The target is a DUF4268 domain-containing protein from Bacillota: MFFRKKADEEMLKFFWAWFEQNEEWIIATSKTDRMAVVNAVDEKLSPAFACYHVEIEFQLGYNDGHGEFFFFDLNKRALRKDAEKLASLMPAKLQQNWTFIIEH

The starting binder is a nanobody: QVKLEESGGGLVQAGRSLRLSCAASEHVLGFFNMGWFRQAPGKERESVAVIRSDDGSTSYADSVKGRFTISRDNAKKTLYLQMNSLKPEDTAVYYCAALLERRNRPVSWGQGTQVTVSS

Folding the sequences together gives this model.
Amino acid sequence: MFFRKKADEEMLKFFWAWFEQNEEWIIATSKTDRMAVVNAVDEKLSPAFACYHVEIEFQLGYNDGHGEFFFFDLNKRALRKDAEKLASLMPAKLQQNWTFIIEH
Amino acid sequence: QVKLEESGGGLVQAGRSLRLSCAASEHVLGFFNMGWFRQAPGKERESVAVIRSDDGSTSYADSVKGRFTISRDNAKKTLYLQMNSLKPEDTAVYYCAALLERRNRPVSWGQGTQVTVSS
Repeated sequence: MFFRKKADEEMLKFFWAWFEQNEEWIIATSKTDRMAVVNAVDEKLSPAFACYHVEIEFQLGYNDGHGEFFFFDLNKRALRKDAEKLASLMPAKLQQNWTFIIEH
Repeated sequence: QVKLEESGGGLVQAGRSLRLSCAASEHVLGFFNMGWFRQAPGKERESVAVIRSDDGSTSYADSVKGRFTISRDNAKKTLYLQMNSLKPEDTAVYYCAALLERRNRPVSWGQGTQVTVSS
């Protein structure tokens, strides 16, 4: 039996803690330099997916008082499962302002 | 979820005009670069026009430059492609796409709308 690759759950939790702690900056900066936000998110999130040896693909934005985080599973079942895990770890407080969306 | 739906395709005589529309789900036009692509039978899908979400700047394939115009209406959540001076070689299925800002990489597609230009 081979162990499938999995995202590092503790790093996923650390990512959400960082996101929550920096939410004000993320929202404000998304209006003027969304690319800076994308790069910061990549820096904090990508290490959790290092076992895949692929770039994770995502996009986020904040408009009309609500944020959307799009995670693209690249049509890979294992990556989709890890995206679902990432979504399940999203703090309830963040869910008030953000919708996490898993795309193919 | 990113959802894109094209409309406005059809049969048109060479030299005439056609306007394609793409209805996009909430906020998509603001968060993604957007593009029109086309695929003729037996050919690879090719980029036709792109509009950037950040500053609205546009780019076009050489084959359509000066004839086609990409535009958007964020309030209506709609992307447009105005196609003037149509030629038989413009015959293709036209697709709306959402592109990652980082690389203009297509990550979501509409179902396509057929454009047929008769001579």

Numbering is sequential along each chain, with no antibody scheme. The site spans a strand surface, where the target presents Gln59, Gly61, Phe70 and Phe72, and a helix carrying Arg34, Met35 and Val38. CDR1 lies against the strands, CDR2 reaches Arg34, and three CDR3 arginines face the target's acidic Asp42, Glu55 and Glu57. None of these binders has been made or assayed; structures and binding effects are all computed. Each variant is built on the baseline, the best design so far, and compared with it.

With p.Val107Ile, in CDR3, computed binding goes down. Both side chains rest against target Phe72, so the extra carbon finds no new partner. Nearby, binder Arg105 loses its packing against target Glu57, which may reflect crowding. Valine stays.

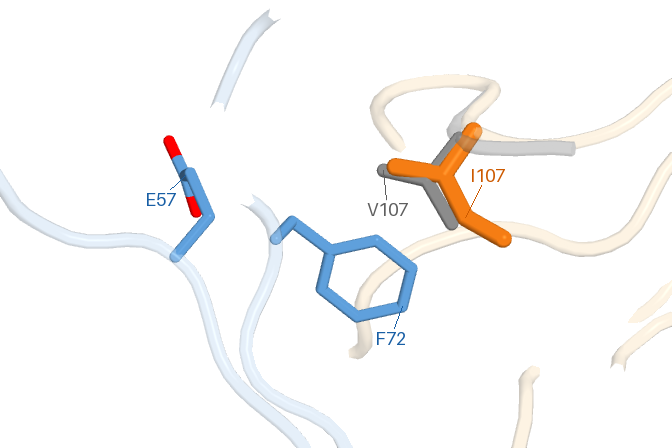
The p.Val107Ile site, with the old side chain gray, the new one orange, and target Glu57 and Phe72 blue. The close-ups each come from a single predicted structure, whose polar contacts are dashed; the text goes by what most predictions agree on, which may be fewer bonds.

Predicted affinity decreases with p.Leu100Tyr, also in CDR3. Tyrosine lies against target Glu57 as leucine does. The binder gains contacts with target Arg34 but loses some packing on Tyr62, Asn63 and Phe70, suggesting that the larger ring shifts its seating on the strands.

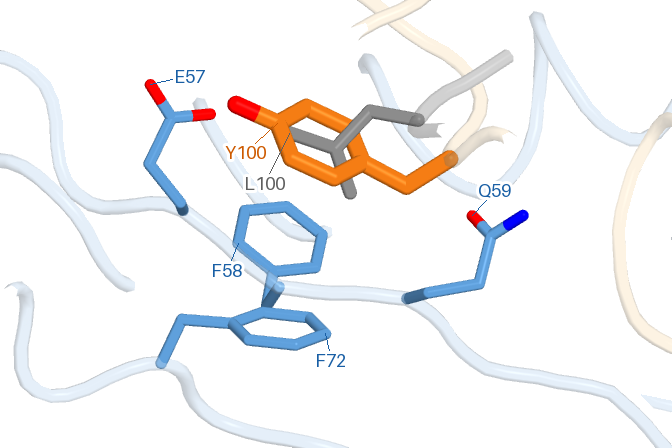
Mutation p.Leu100Tyr beside target Glu57, Phe58, Gln59 and Phe72.

The CDR1 mutation p.Phe31Tyr is predicted to stabilize the complex greatly. The ring still covers target Gly61, Tyr62, Asn63, Glu68 and Phe70, and a backbone hydrogen bond to Arg34 joins the one to Gln59. Binder Glu101 also picks up target Met35 and Gln59. A hydroxyl may suit these partly polar surroundings better than a bare ring edge, though it has no evident partner. This variant becomes the baseline.

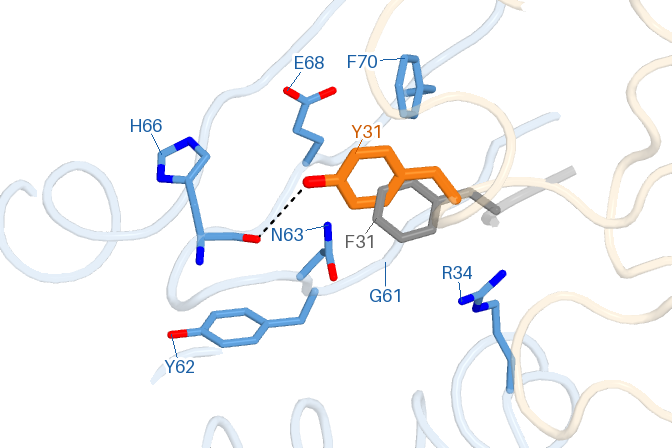
Mutation p.Phe31Tyr among target Arg34, Gly61, Tyr62, Asn63, Glu68 and Phe70.

Next door, p.Phe32Leu sends computed binding sharply down. Phenylalanine meets target Gln59, Phe70 and Phe72, whereas leucine retains only Gln59. Leucine is hydrophobic too, but apparently lacks the reach and flat face needed to engage the two aromatic rings.

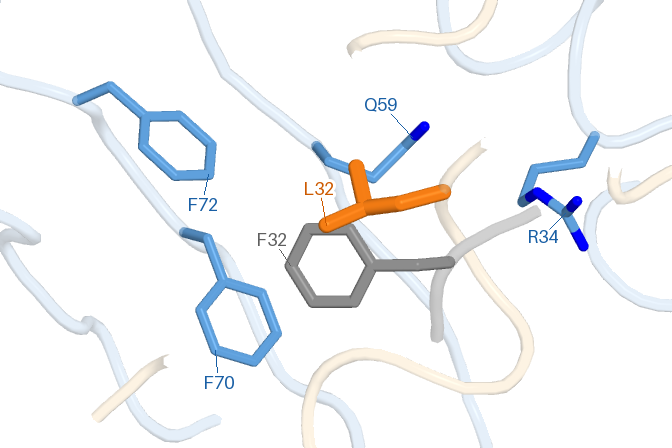
Mutation p.Phe32Leu with target Gln59, Phe70 and Phe72.

In CDR2, p.Asp54His decreases predicted affinity. Aspartate sits against target Thr32 and Arg34 and hydrogen bonds to the Arg34 backbone; histidine only grazes Thr32. Those contacts seem to be worth more than relief from the like charge of target Asp33.

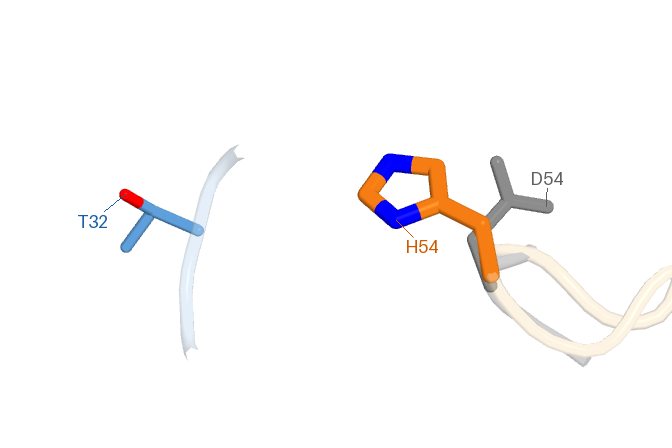
Mutation p.Asp54His near target Thr32, with the old binder superposed on the new pose.

On the Tyr31 baseline, p.Leu100Tyr is predicted to destabilize the complex severely. Here leucine touches both Glu57 and Phe72 of the target. Tyrosine gives up Phe72, and binder Arg105 no longer lies against Glu57, so the long ring probably fits this space poorly.

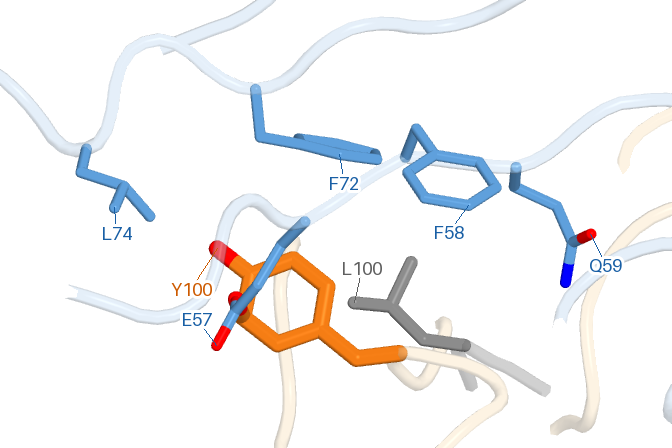
Mutation p.Leu100Tyr with target Glu57, Gln59, Phe72 and Leu74.

Computed binding goes down with p.Arg52His, in CDR2. Arginine only brushes target Met35, and histidine makes no lasting contact. So marginal a contact does not readily explain the result.

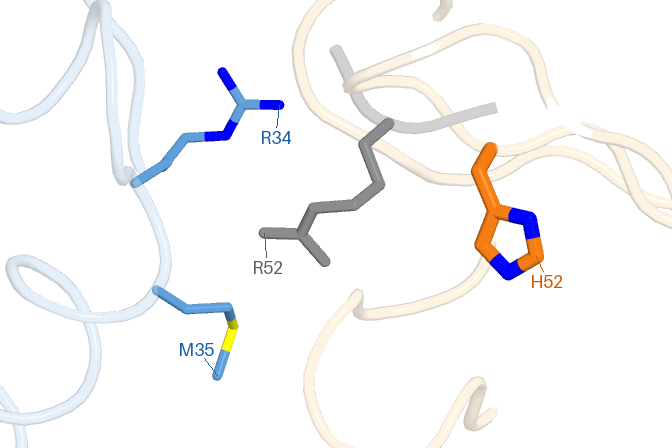
Mutation p.Arg52His near target Arg34 and Met35.

With p.Gly30Asp, in CDR1, predicted affinity increases. The backbone hydrogen bond to target Arg34 survives, and the new side chain adds a hydrogen bond to target Asn63. A short carboxylate is a good acceptor for that amide, which plausibly accounts for the gain. Asp30 joins Tyr31 in the baseline.

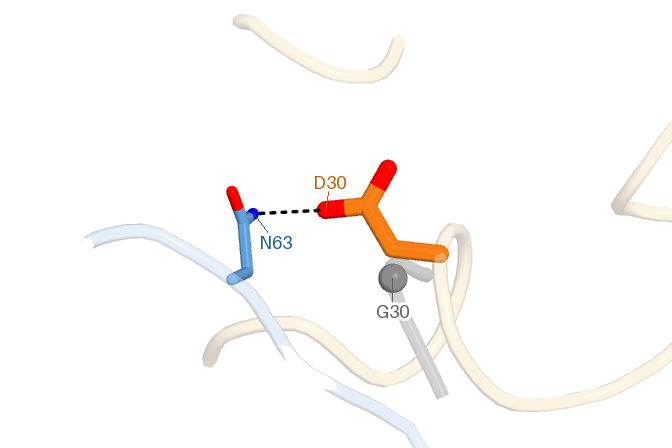
Mutation p.Gly30Asp beside target Asn63.

The CDR3 mutation p.Arg105Lys leaves computed binding about level. Either residue lies along target Glu57 and forms a salt bridge with it, so a positive charge on a long arm appears sufficient. The baseline keeps arginine.

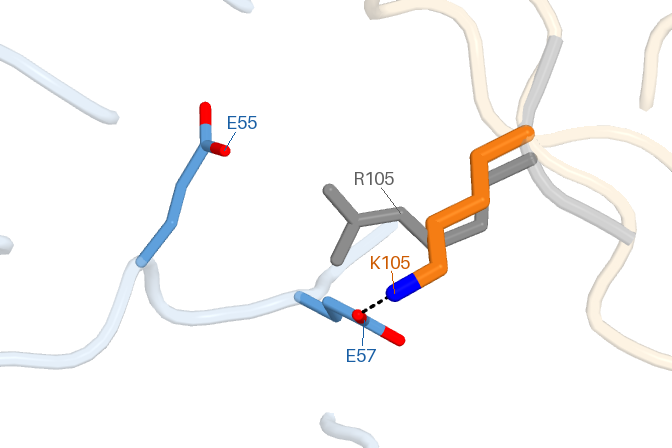
Mutation p.Arg105Lys facing target Glu55 and Glu57.

Back in CDR1, p.Tyr31Trp is predicted to destabilize the complex. Tryptophan covers the same strand residues and leans on target Arg34, but the backbone hydrogen bond to Arg34 disappears. Binder Glu101 also loses its packing against target Arg34, Met35 and Val38. The bulky indole may be disturbing the fit against the helix.

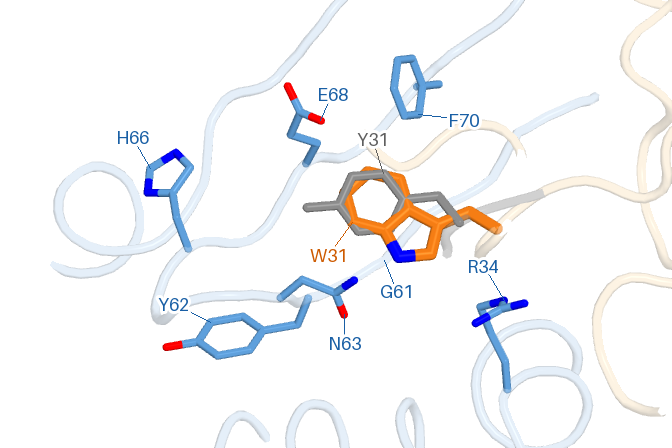
Mutation p.Tyr31Trp among target Arg34, Gly61, Tyr62, Asn63, Glu68 and Phe70.

Predicted affinity is essentially unchanged by p.Arg102Leu, in CDR3. Salt bridges to target Asp42 and Glu55 vanish, while leucine stays against Val38 and also touches Asp42. Exposed salt bridges often contribute little net energy, and new packing by binder Leu100 and Glu101 may compensate. Arginine is retained.

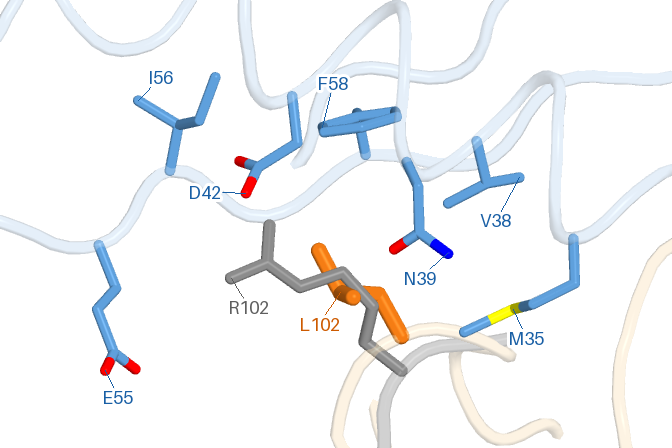
Mutation p.Arg102Leu with target Val38, Asp42 and Glu55.

One residue along, p.Arg103Asp brings computed binding down. Arginine pairs with target Glu55, whereas aspartate finds no stable partner, and binder Glu101 loses packing on the target helix. Reversing the charge probably both removes an attraction and adds repulsion from this acidic patch.

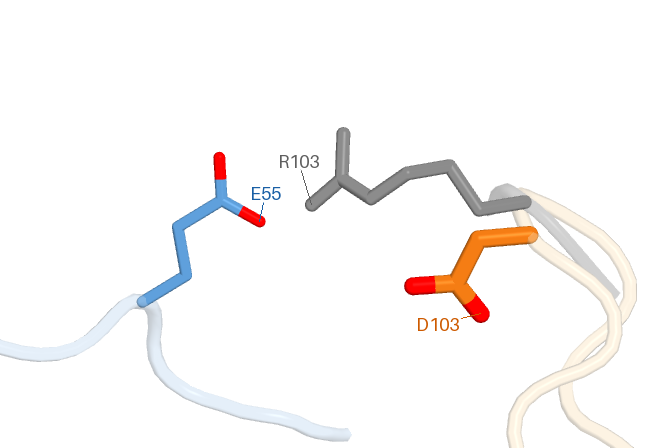
Mutation p.Arg103Asp near target Glu55.

In CDR1, p.His27Ser has little effect on predicted affinity. Histidine touches and hydrogen bonds to target Asn63, and the shorter serine makes no persistent contact. Binder Asp30 now nestles against Asn63, perhaps covering the loss. Histidine stays.

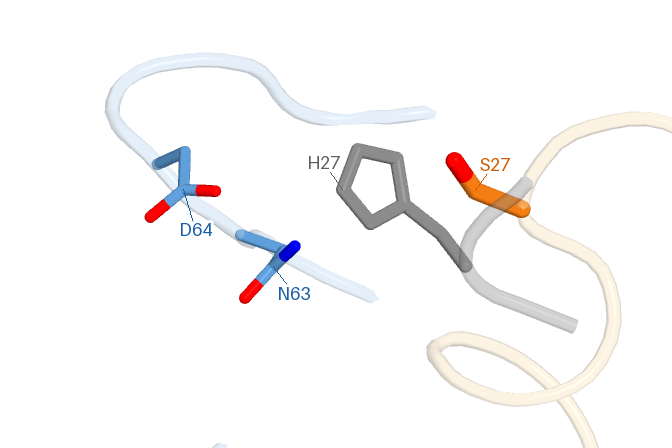
Mutation p.His27Ser near target Asn63 and Asp64.

With Asp30 now in the binder, p.Phe32Leu is again predicted to destabilize the complex strongly. Leucine keeps target Gln59 and loses Phe70 and Phe72. This time binder His27 also lets go of target Asn63, and Asp30 loses its backbone bond to target Arg34, as though the phenyl ring helps position the whole loop.

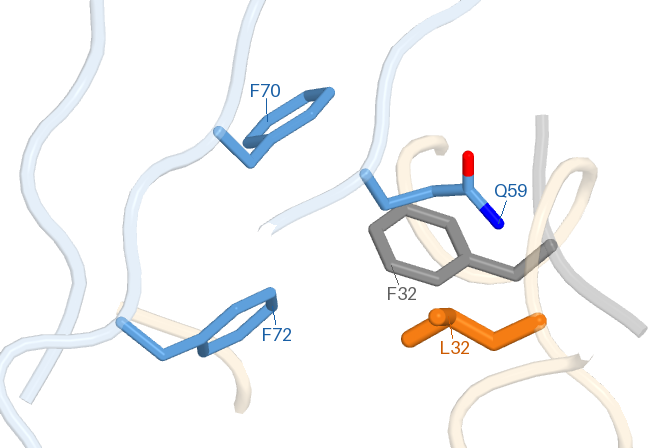
Mutation p.Phe32Leu opposite target Gln59, Phe70 and Phe72.

Computed binding goes up with p.Tyr31Ile. Isoleucine preserves the backbone hydrogen bonds to target Arg34 and Gln59 and the packing on Gly61, Glu68 and Phe70, while exchanging Tyr62 and Asn63 for Leu60. Binder His27 and Asp30 lose their hydrogen bonds to target Asn63, and His27 bonds to target Asp64 and Glu68 instead. A compact, beta-branched side chain may sit more snugly over the target's glycine. Ile31 enters the baseline.

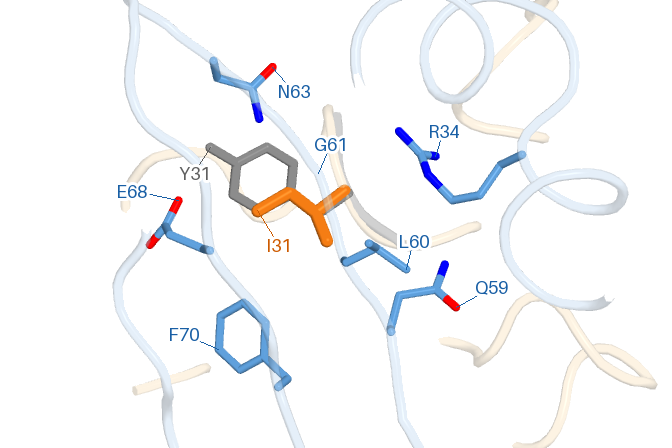
Mutation p.Tyr31Ile among target Arg34, Gln59, Leu60, Gly61, Glu68 and Phe70.

In CDR3, p.Arg102Lys is predicted neither to stabilize nor to destabilize the complex appreciably. Lysine keeps the contact with target Val38 and the salt bridge to Asp42 but loses Glu55. As with leucine, that link seems dispensable from this position. Arginine remains.

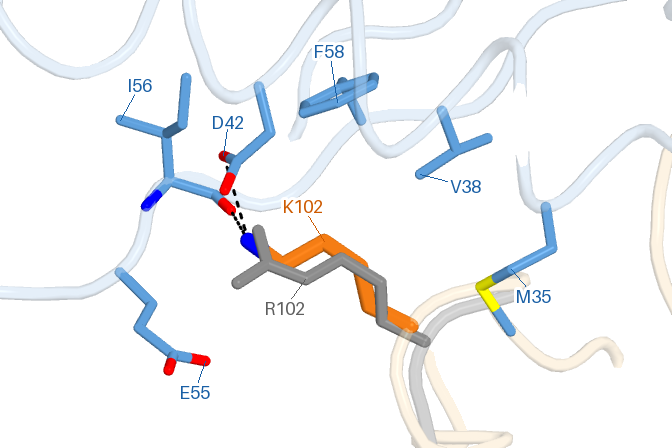
Mutation p.Arg102Lys with target Val38, Asp42 and Glu55.

With p.Ile31Thr, in CDR1, predicted affinity holds roughly steady. Threonine keeps the backbone bonds and still rests on target Leu60, Gly61 and Phe70, trading packing on Glu68 for a hydrogen bond to Asn63. Their shared branched shape may matter more than the difference in polarity. Isoleucine is kept.

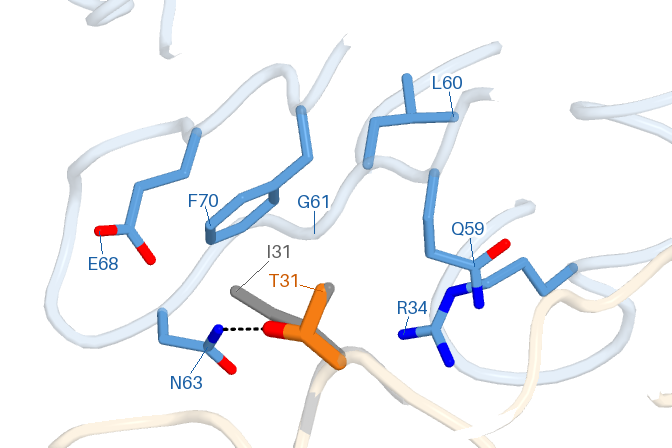
Mutation p.Ile31Thr among target Leu60, Gly61, Asn63, Glu68 and Phe70.

At the neighboring position, p.Phe32Asn decreases predicted affinity steeply. The variant cannot be placed reliably on the target, so its contacts are unknown. A small polar amide is presumably a poor substitute for the ring that lies against target Gln59, Phe70 and Phe72.

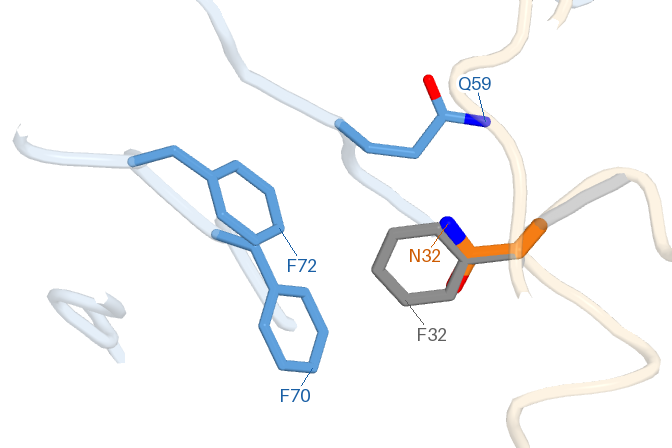
Mutation p.Phe32Asn superposed on the baseline pose, with target Gln59, Phe70 and Phe72.

The best design overall is p.Gly30Asp/Phe31Ile relative to the start, with far higher predicted affinity and a confidently modelled interface: QVKLEESGGGLVQAGRSLRLSCAASEHVLDIFNMGWFRQAPGKERESVAVIRSDDGSTSYADSVKGRFTISRDNAKKTLYLQMNSLKPEDTAVYYCAALLERRNRPVSWGQGTQVTVSS

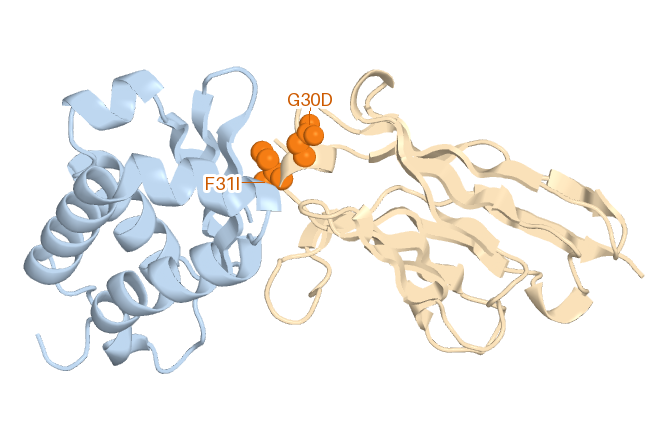
The final complex, with the target pale blue, the binder pale orange, and the side chains of binder Asp30 and Ile31 as orange spheres.

The predictions favor a binder anchored by CDR1 on the target's strands. Position 32 wants phenylalanine against target Phe70 and Phe72; leucine and asparagine both cost heavily. Position 31 does best with isoleucine or threonine over target Leu60 and Gly61. These share with tyrosine, the next best, backbone hydrogen bonds to both Arg34 and Gln59 of the target, whereas the less favored phenylalanine and tryptophan lack the Arg34 bond. Aspartate is preferred to glycine at position 30, beside target Asn63, while position 27 tolerates serine.

In CDR3, the predictions favor positive charge toward target Glu55 and Glu57: arginine at binder position 103, and arginine or lysine at 105. Position 102 is more permissive, accepting lysine or leucine against target Val38. The changes to avoid are an acid at 103, enlarging Leu100 to tyrosine or Val107 to isoleucine beside target Phe72, and histidine in place of Arg52 or Asp54 in CDR2.